The target is a carrier domain-containing protein from Gammaproteobacteria.

Target sequence: MGLDAVEFIISIEKHYSITLPDEDLEGLAVVGNFVVYVANACEMQNGNEIEFEEVYETVKCFLYRDFNIPANEINLKSHFVNDLGMG

Starting binder sequence: MSEEERILMKMAENTFRGKELLGEEYYQILLAVTRLRYGERVARIVEARVEELARERARERGQ

This is the structural model for those sequences.
């Protein structure tokens, strides 16, 4: 996982007050699966009911603001490394 | 319904949404990660509910 990806994960963890173990993230290289996993982590760790769509918008917002990736280049099947360059 | 059951049902709803949008291959990957992190029991409950939701969606579309 590259430095950019680490910074992105930390931002998500802080935003939602959750922990995202590295070994889980190895299998979650596409945006859509990451979004579902984050929403489920909020439920499991905090009992916090968060909609898939809200997490997706947060993910797109952080990718744009912190990594200069325009939202129109992001879709649910985008690969963080191969498609979005976060290697 | 217990808090645990509520949480598991919400997880399944999120997972079903992902399956609808991403397809079967990505759903199986996500289910495998769920099994790794939360164990077989949680994964089976989530999977069973996802299958139930899929049947409900199919019935609605057949109307």
């Amino acid at each position: 996982m590259g430095l950019d990806a680490v910074e992105f994960i930390i931002s998500i963890e802080k935003h939602y007050s959750i922990t995202l173990p590295d070994e889980d993230l190895e299998g979650l290289a596409v945006v859509g699966n990451f979004v579902v996993y984050v929403a489920n982590a909020c439920e499991m760790q905090n009992g916090n009911e968060i909609e898939f769509e809200e997490v997706y918008e947060t993910v797109k917002c952080f990718l744009y603001r912190d990594f200069n990736i325009p939202a129109n280049e992001i879709n649910l099947k985008s690969h963080f490394v191969n498609d979005l360059g976060m290697g | 319904m217990s808090e645990e059951e509520r949480i598991l049902m919400k997880m399944a709803e999120n997972t079903f949404r992902g399956k609808e949008l991403l397809g079967e291959e990505y759903y199986q990957i996500l289910l495998a990660v769920t099994r790794l992190r939360y164990g077989e029991r949680v994964a089976r409950i989530v999977e069973a509910r996802v299958e139930e939701l899929a049947r409900e969606r199919a019935r609605e579309r057949g109307q």

All structures and outcomes here are predictions from a structural model, plausible but not verified by measurement.

What happens when M11Q puts an amide in the binder's first helix?

Prediction: The candidate greatly underperforms the starting design, our baseline, in silico. Q11 lies against the target's N40 and M44 as methionine does, but the binder's N14 and T15 lose their hydrogen bonds to N40. A nonpolar side chain here may help hold those neighbours in place.

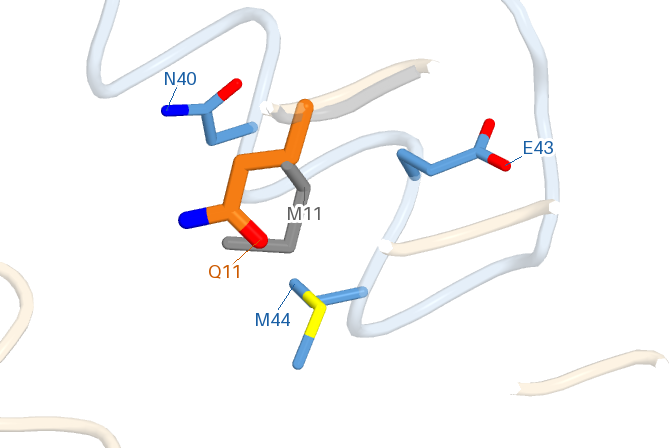
M11Q, with the old side chain gray, the new one orange and target residues N40, E43 and M44 blue. These views use one predicted model apiece and draw its polar contacts as dashes; some don't hold up in repeat predictions, and the text doesn't count them.

How does R17M, further along that helix, compare?

Prediction: It roughly matches the baseline and is not kept. Methionine still rests on the target's F52 but gives up the salt bridge to E53, which suggests that this charge pair adds little.

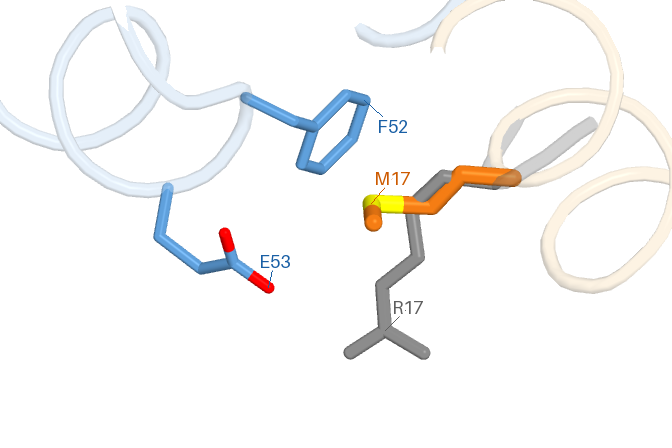
R17M beside target residues F52 and E53.

What does E3Y+L22S+Y38L do?

Prediction: It underperforms by a wide margin in silico. In the baseline, L22 nestles among the target's G32, L76 and K77, Y38 leans on target M44, and E3 grazes target G47. The candidate cannot be placed reliably, so lost nonpolar packing is only a possible cause.

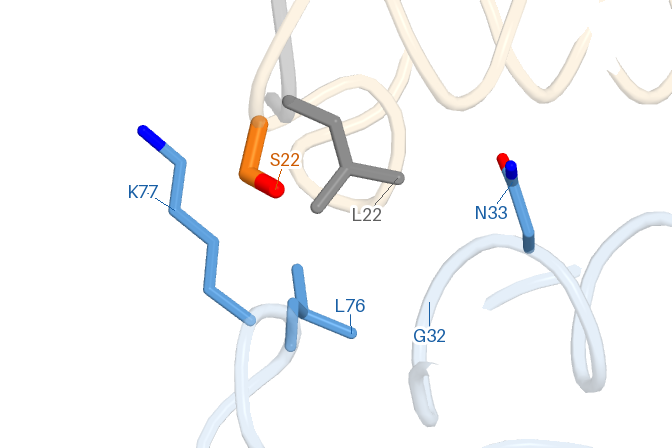
L22S, overlaid on the baseline pose, with target residues G32, N33, L76 and K77.

Does moving a side-chain branch with L30I, in the second helix, matter?

Prediction: The result is about level, and leucine stays. I30 touches the target's Y37 as well as V36, while the binder's N14 switches its hydrogen bond from target N40 to the backbone of target I50. These and other shifts bring no net gain.

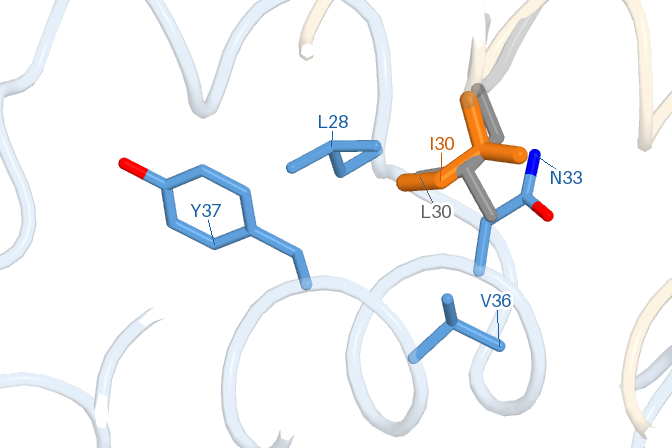
L30I near target residues L28, N33, V36 and Y37.

What about an aromatic ring there, with L30F?

Prediction: This mutation underperforms in silico. The ring reaches beyond the target's V36 to L28, N33 and Y37. Touching more residues does not ensure a better fit, and the rigid ring may be too bulky here.

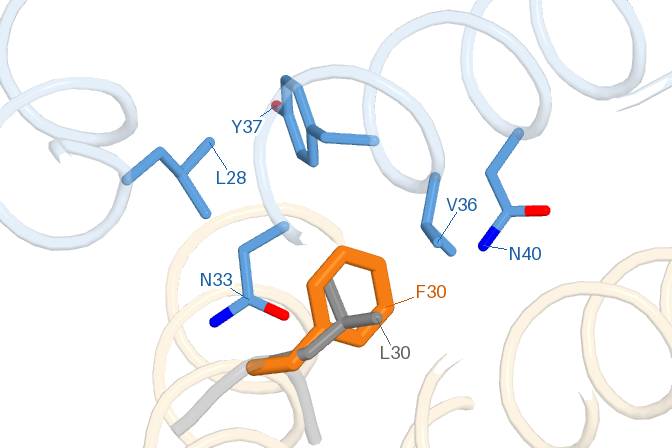
L30F among target residues L28, N33, V36, Y37 and N40.

And how does a small amide fare, with L30N?

Prediction: It outperforms the baseline in silico and replaces it. N30 keeps the contact with target V36 and hydrogen bonds to both the side chain and backbone of target N33, against which the binder's Y26 now also rests. The amide probably satisfies polar groups that leucine cannot.

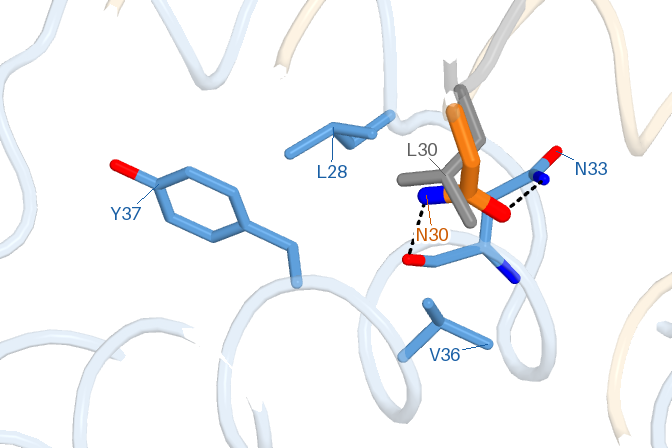
L30N facing target residues L28, N33, V36 and Y37.

With N30 in the binder, what comes of R17V+Y26F+Y38A?

Prediction: The candidate heavily underperforms in silico. F26 preserves tyrosine's contacts, but V17 loses the salt bridge to target E53 and A38 scarcely reaches target M44. Since that bridge seemed dispensable earlier, Y38A is a reasonable suspect, though it is not isolated.

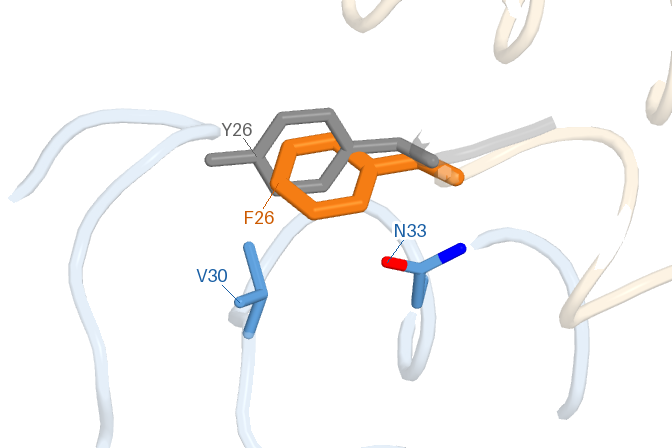
Y26F beside target residues V30 and N33.

How does the binder respond to N14Y+R17K+L21F+N30Y?

Prediction: In silico it underperforms severely, with no trustworthy placement on the target. The mutations remove the amides that hydrogen bond to target N40 and N33 and introduce large rings. Either lost bonds or crowding could be responsible.

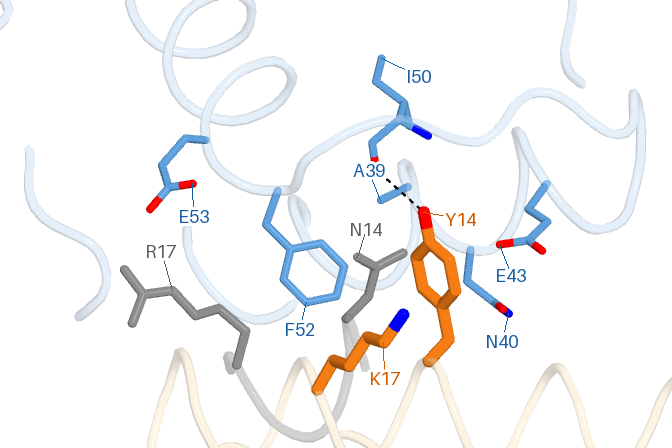
N14Y and R17K with target residues N40, E43, I50, F52 and E53.

Where does R6D+M11I+R17A leave the design?

Prediction: It underperforms the baseline in silico. I11 retains methionine's partners and adds target E43, but the arginines' salt bridges to target E43, E49 and E53 vanish. D6 finds no lasting contact, and its negative charge probably suits this acidic surface poorly.

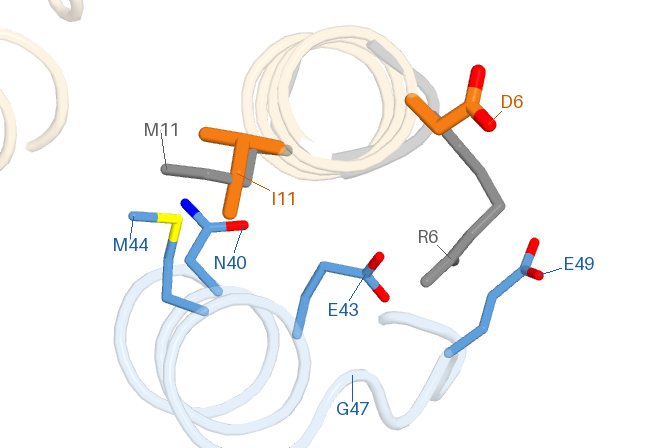
M11I and R6D near target residues N40, E43, M44, G47 and E49.

What is the effect of R17N+V33T+Y38M?

Prediction: The candidate performs about as well as the baseline, which stays. N17 disengages, T33 keeps the target's L28 and Y37 but not D24, and M38 lies against target Y37 and N40 instead of M44. New contacts, such as binder I29 against target G27, may offset the losses.

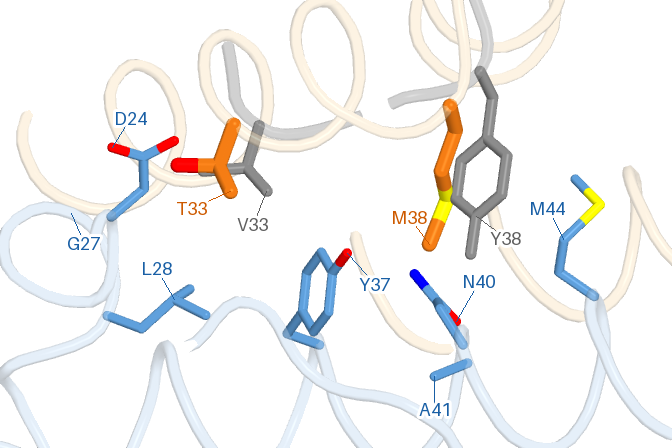
V33T and Y38M with target residues D24, L28, Y37, N40 and M44.

How does R6E+M11E+N30Q+R37Q turn out?

Prediction: It underperforms sharply in silico, and its position on the target is uncertain. The baseline's R6 pairs with target E43 and E49, and its R37 with target E23 and D24. Removing both positive charges while adding glutamates plausibly turns attraction into repulsion.

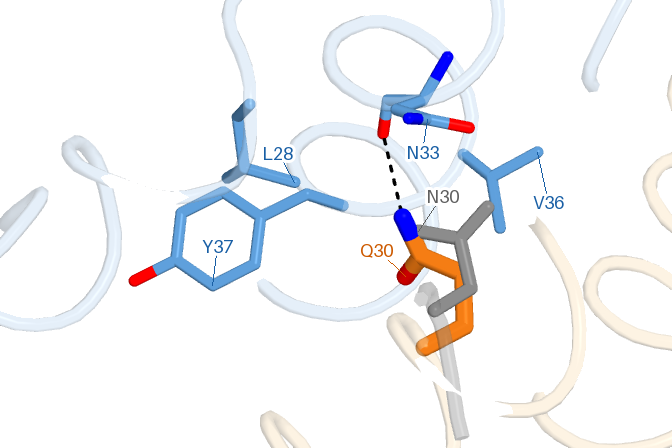
N30Q near target residues L28, N33, V36 and Y37.

What follows from the shorter side chains of R6A+I29A+Y38N?

Prediction: This set greatly underperforms in silico. A6 loses the salt bridges, and A29 only brushes target N33, on which isoleucine rests. N38 still meets target M44, though with a smaller, polar surface. The losses may add up.

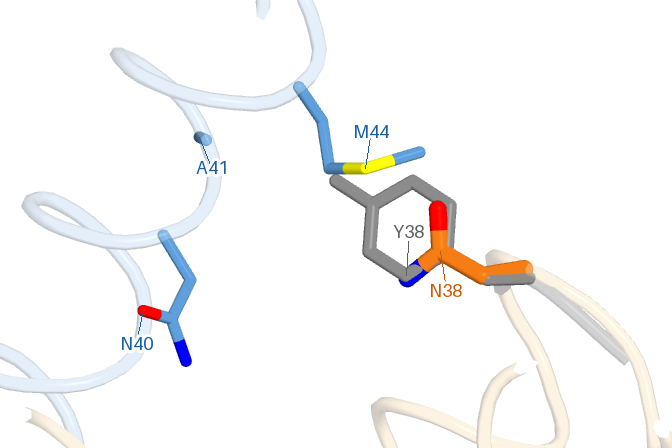
Y38N beside target residues N40, A41 and M44.

What does I29M do alone?

Prediction: Methionine underperforms isoleucine in silico. Steady packing against target N33 gives way to glancing contact with G27 and N33. A compact, branched side chain seems to sit better here than a long, flexible one.

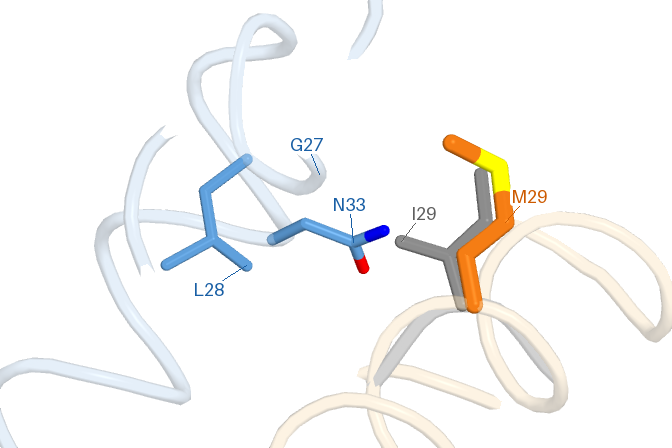
I29M with target residues G27, L28 and N33.

And Y38L on its own?

Prediction: In silico, the candidate underperforms. Leucine hardly reaches target M44, and the binder's N30 loses its hydrogen bonds to target N33. Reach may matter at position 38, which would fit the longer methionine being tolerated in an earlier combination.

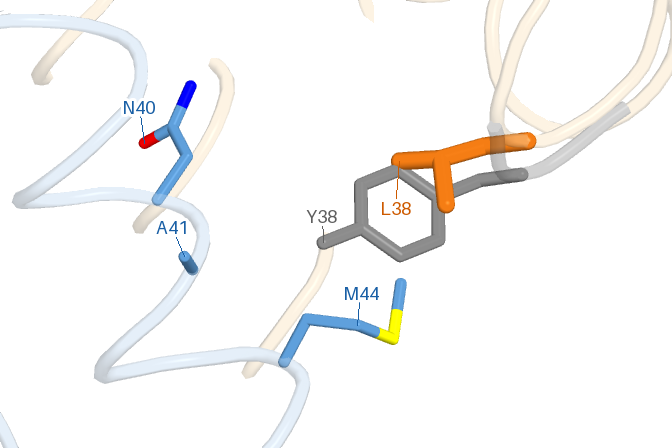
Y38L facing target residues N40, A41 and M44.

How does R6K+T15P+R17F+Y38F compare?

Prediction: It underperforms by far in silico and yields no dependable arrangement of the complex. Proline removes the hydroxyl with which T15 can bond to target N40, and it tends to disrupt helices. That makes T15P a likely cause, but the other mutations cannot be cleared.

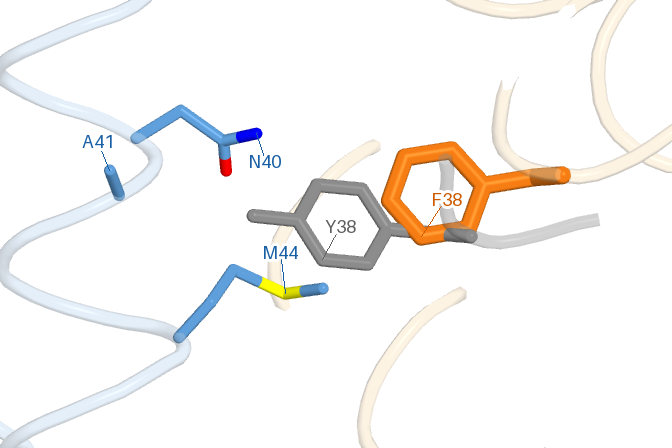
Y38F near target residues N40, A41 and M44.

What happens with Y26Q+V33I+G62A?

Prediction: The candidate outperforms in silico, and all three mutations enter the baseline. Q26 stays against target V30 and adds a side-chain hydrogen bond to target N33, although the binder's N30 loses its own bonds there. I33 offers more nonpolar surface to the same target residues, D24, L28 and Y37, while A62 makes no lasting contact. Either interface mutation could explain the gain.

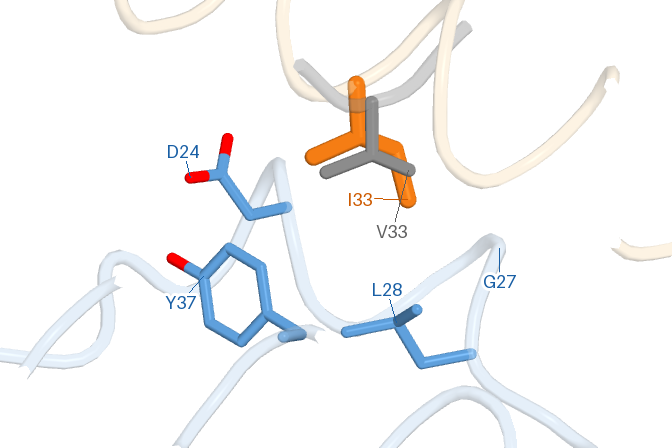
V33I among target residues D24, G27, L28 and Y37.

On this baseline, what does M9R+N30L+V46I bring?

Prediction: It comes out about even and is not carried forward. R9 and I46 stay off the target, while L30 settles against target V36 and Y37. The binder's N30 is only loosely engaged in this baseline, which may be why replacing it now costs little.

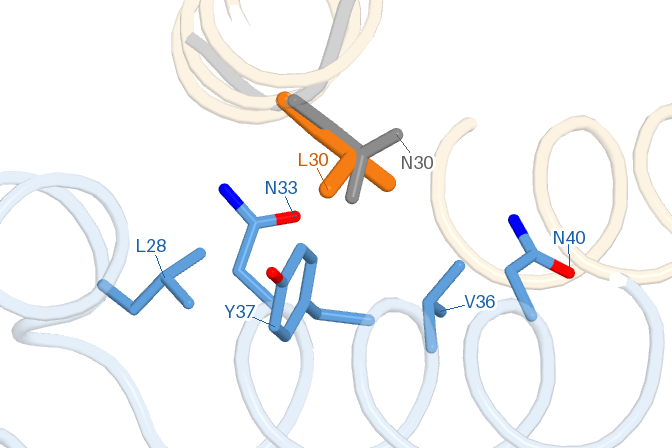
N30L with target residues L28, N33, V36, Y37 and N40.

How does T15L+K19L+L36A+V46I fare?

Prediction: It outperforms in silico and becomes the baseline. L15 trades threonine's hydrogen bond to target N40 for nonpolar contact with target V36. The binder's M11 gains a backbone hydrogen bond to N40, and its N30 bonds to target N33 again. L19, A36 and I46 make no steady target contact, so T15L is the most direct explanation, but effects on the binder's own fold could contribute.

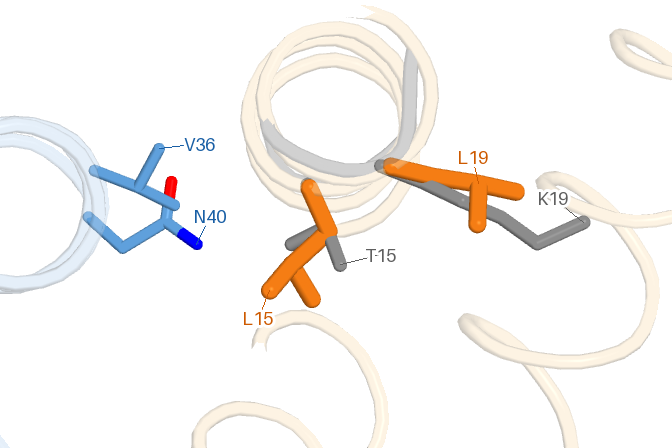
T15L and K19L with target residues V36 and N40.

What is the result of L21A+Q26L+R37Q?

Prediction: The candidate underperforms in silico and is set aside. A21 gives up leucine's packing against target F52 and L76, and L26 loses the side-chain hydrogen bond to target N33. Q37 swaps a salt bridge with target D24 for a hydrogen bond to target Y37. Any of these could contribute.

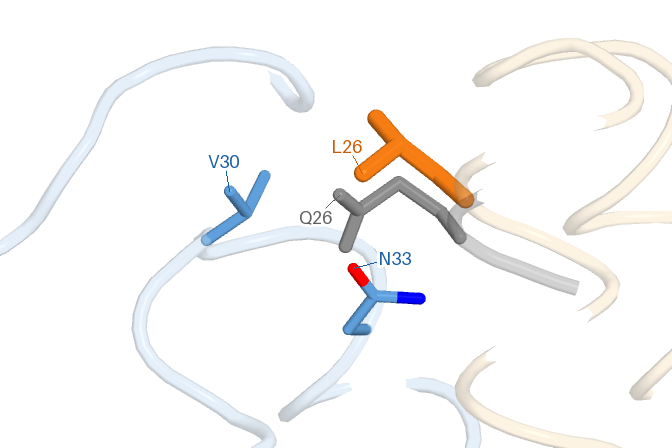
Q26L beside target residues V30 and N33.

The best design carries T15L+K19L+Y26Q+L30N+V33I+L36A+V46I+G62A. It far outperforms the starting design in silico, and its interface is predicted with confidence.

Final binder sequence: MSEEERILMKMAENLFRGLELLGEEQYQINLAITRARYGERVARIIEARVEELARERARERAQ

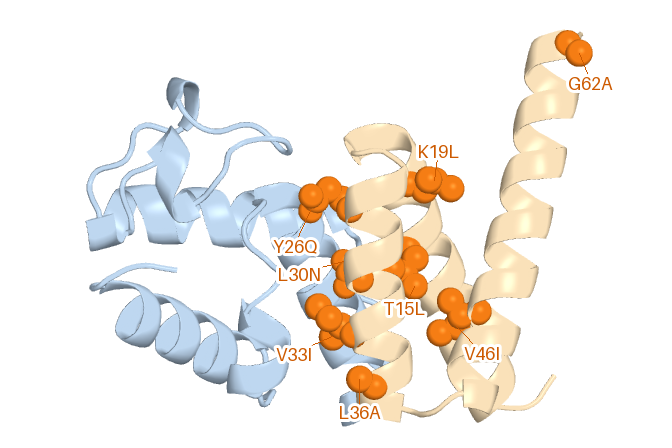
The final complex, with the target pale blue, the binder pale orange and side chains that differ from the start as orange spheres.

Against this target, the predictions favor nonpolar packing along the binder's first two helices, with amides facing the target's asparagines and positive charges facing its acids. In the first helix, I7 and M11 cover target M44, L15 meets target V36, and L21 and L22 lie across target F52, L76 and K77. In the second, the favored side chains are a branched I29 near target G27, I33 against target L28 and Y37, and a long residue such as Y38 reaching target M44.

The favored amides are the binder's N14, bonded to target N40, and its Q26 and N30, bonded to target N33. Only L30N shows a gain in isolation, and that advantage seems to depend on its neighbours. Binder R6, K10 and R37 pair with the target's acidic residues, whereas R17 can lose its charge at little predicted cost.

The predictions argue against glutamine at binder position 11, methionine at 29, phenylalanine at 30 and leucine at 38. Less certainly, because the evidence comes from combined mutations, they also disfavor acids at 6 and 11, proline at 15, and small side chains at 21, 22 and 38.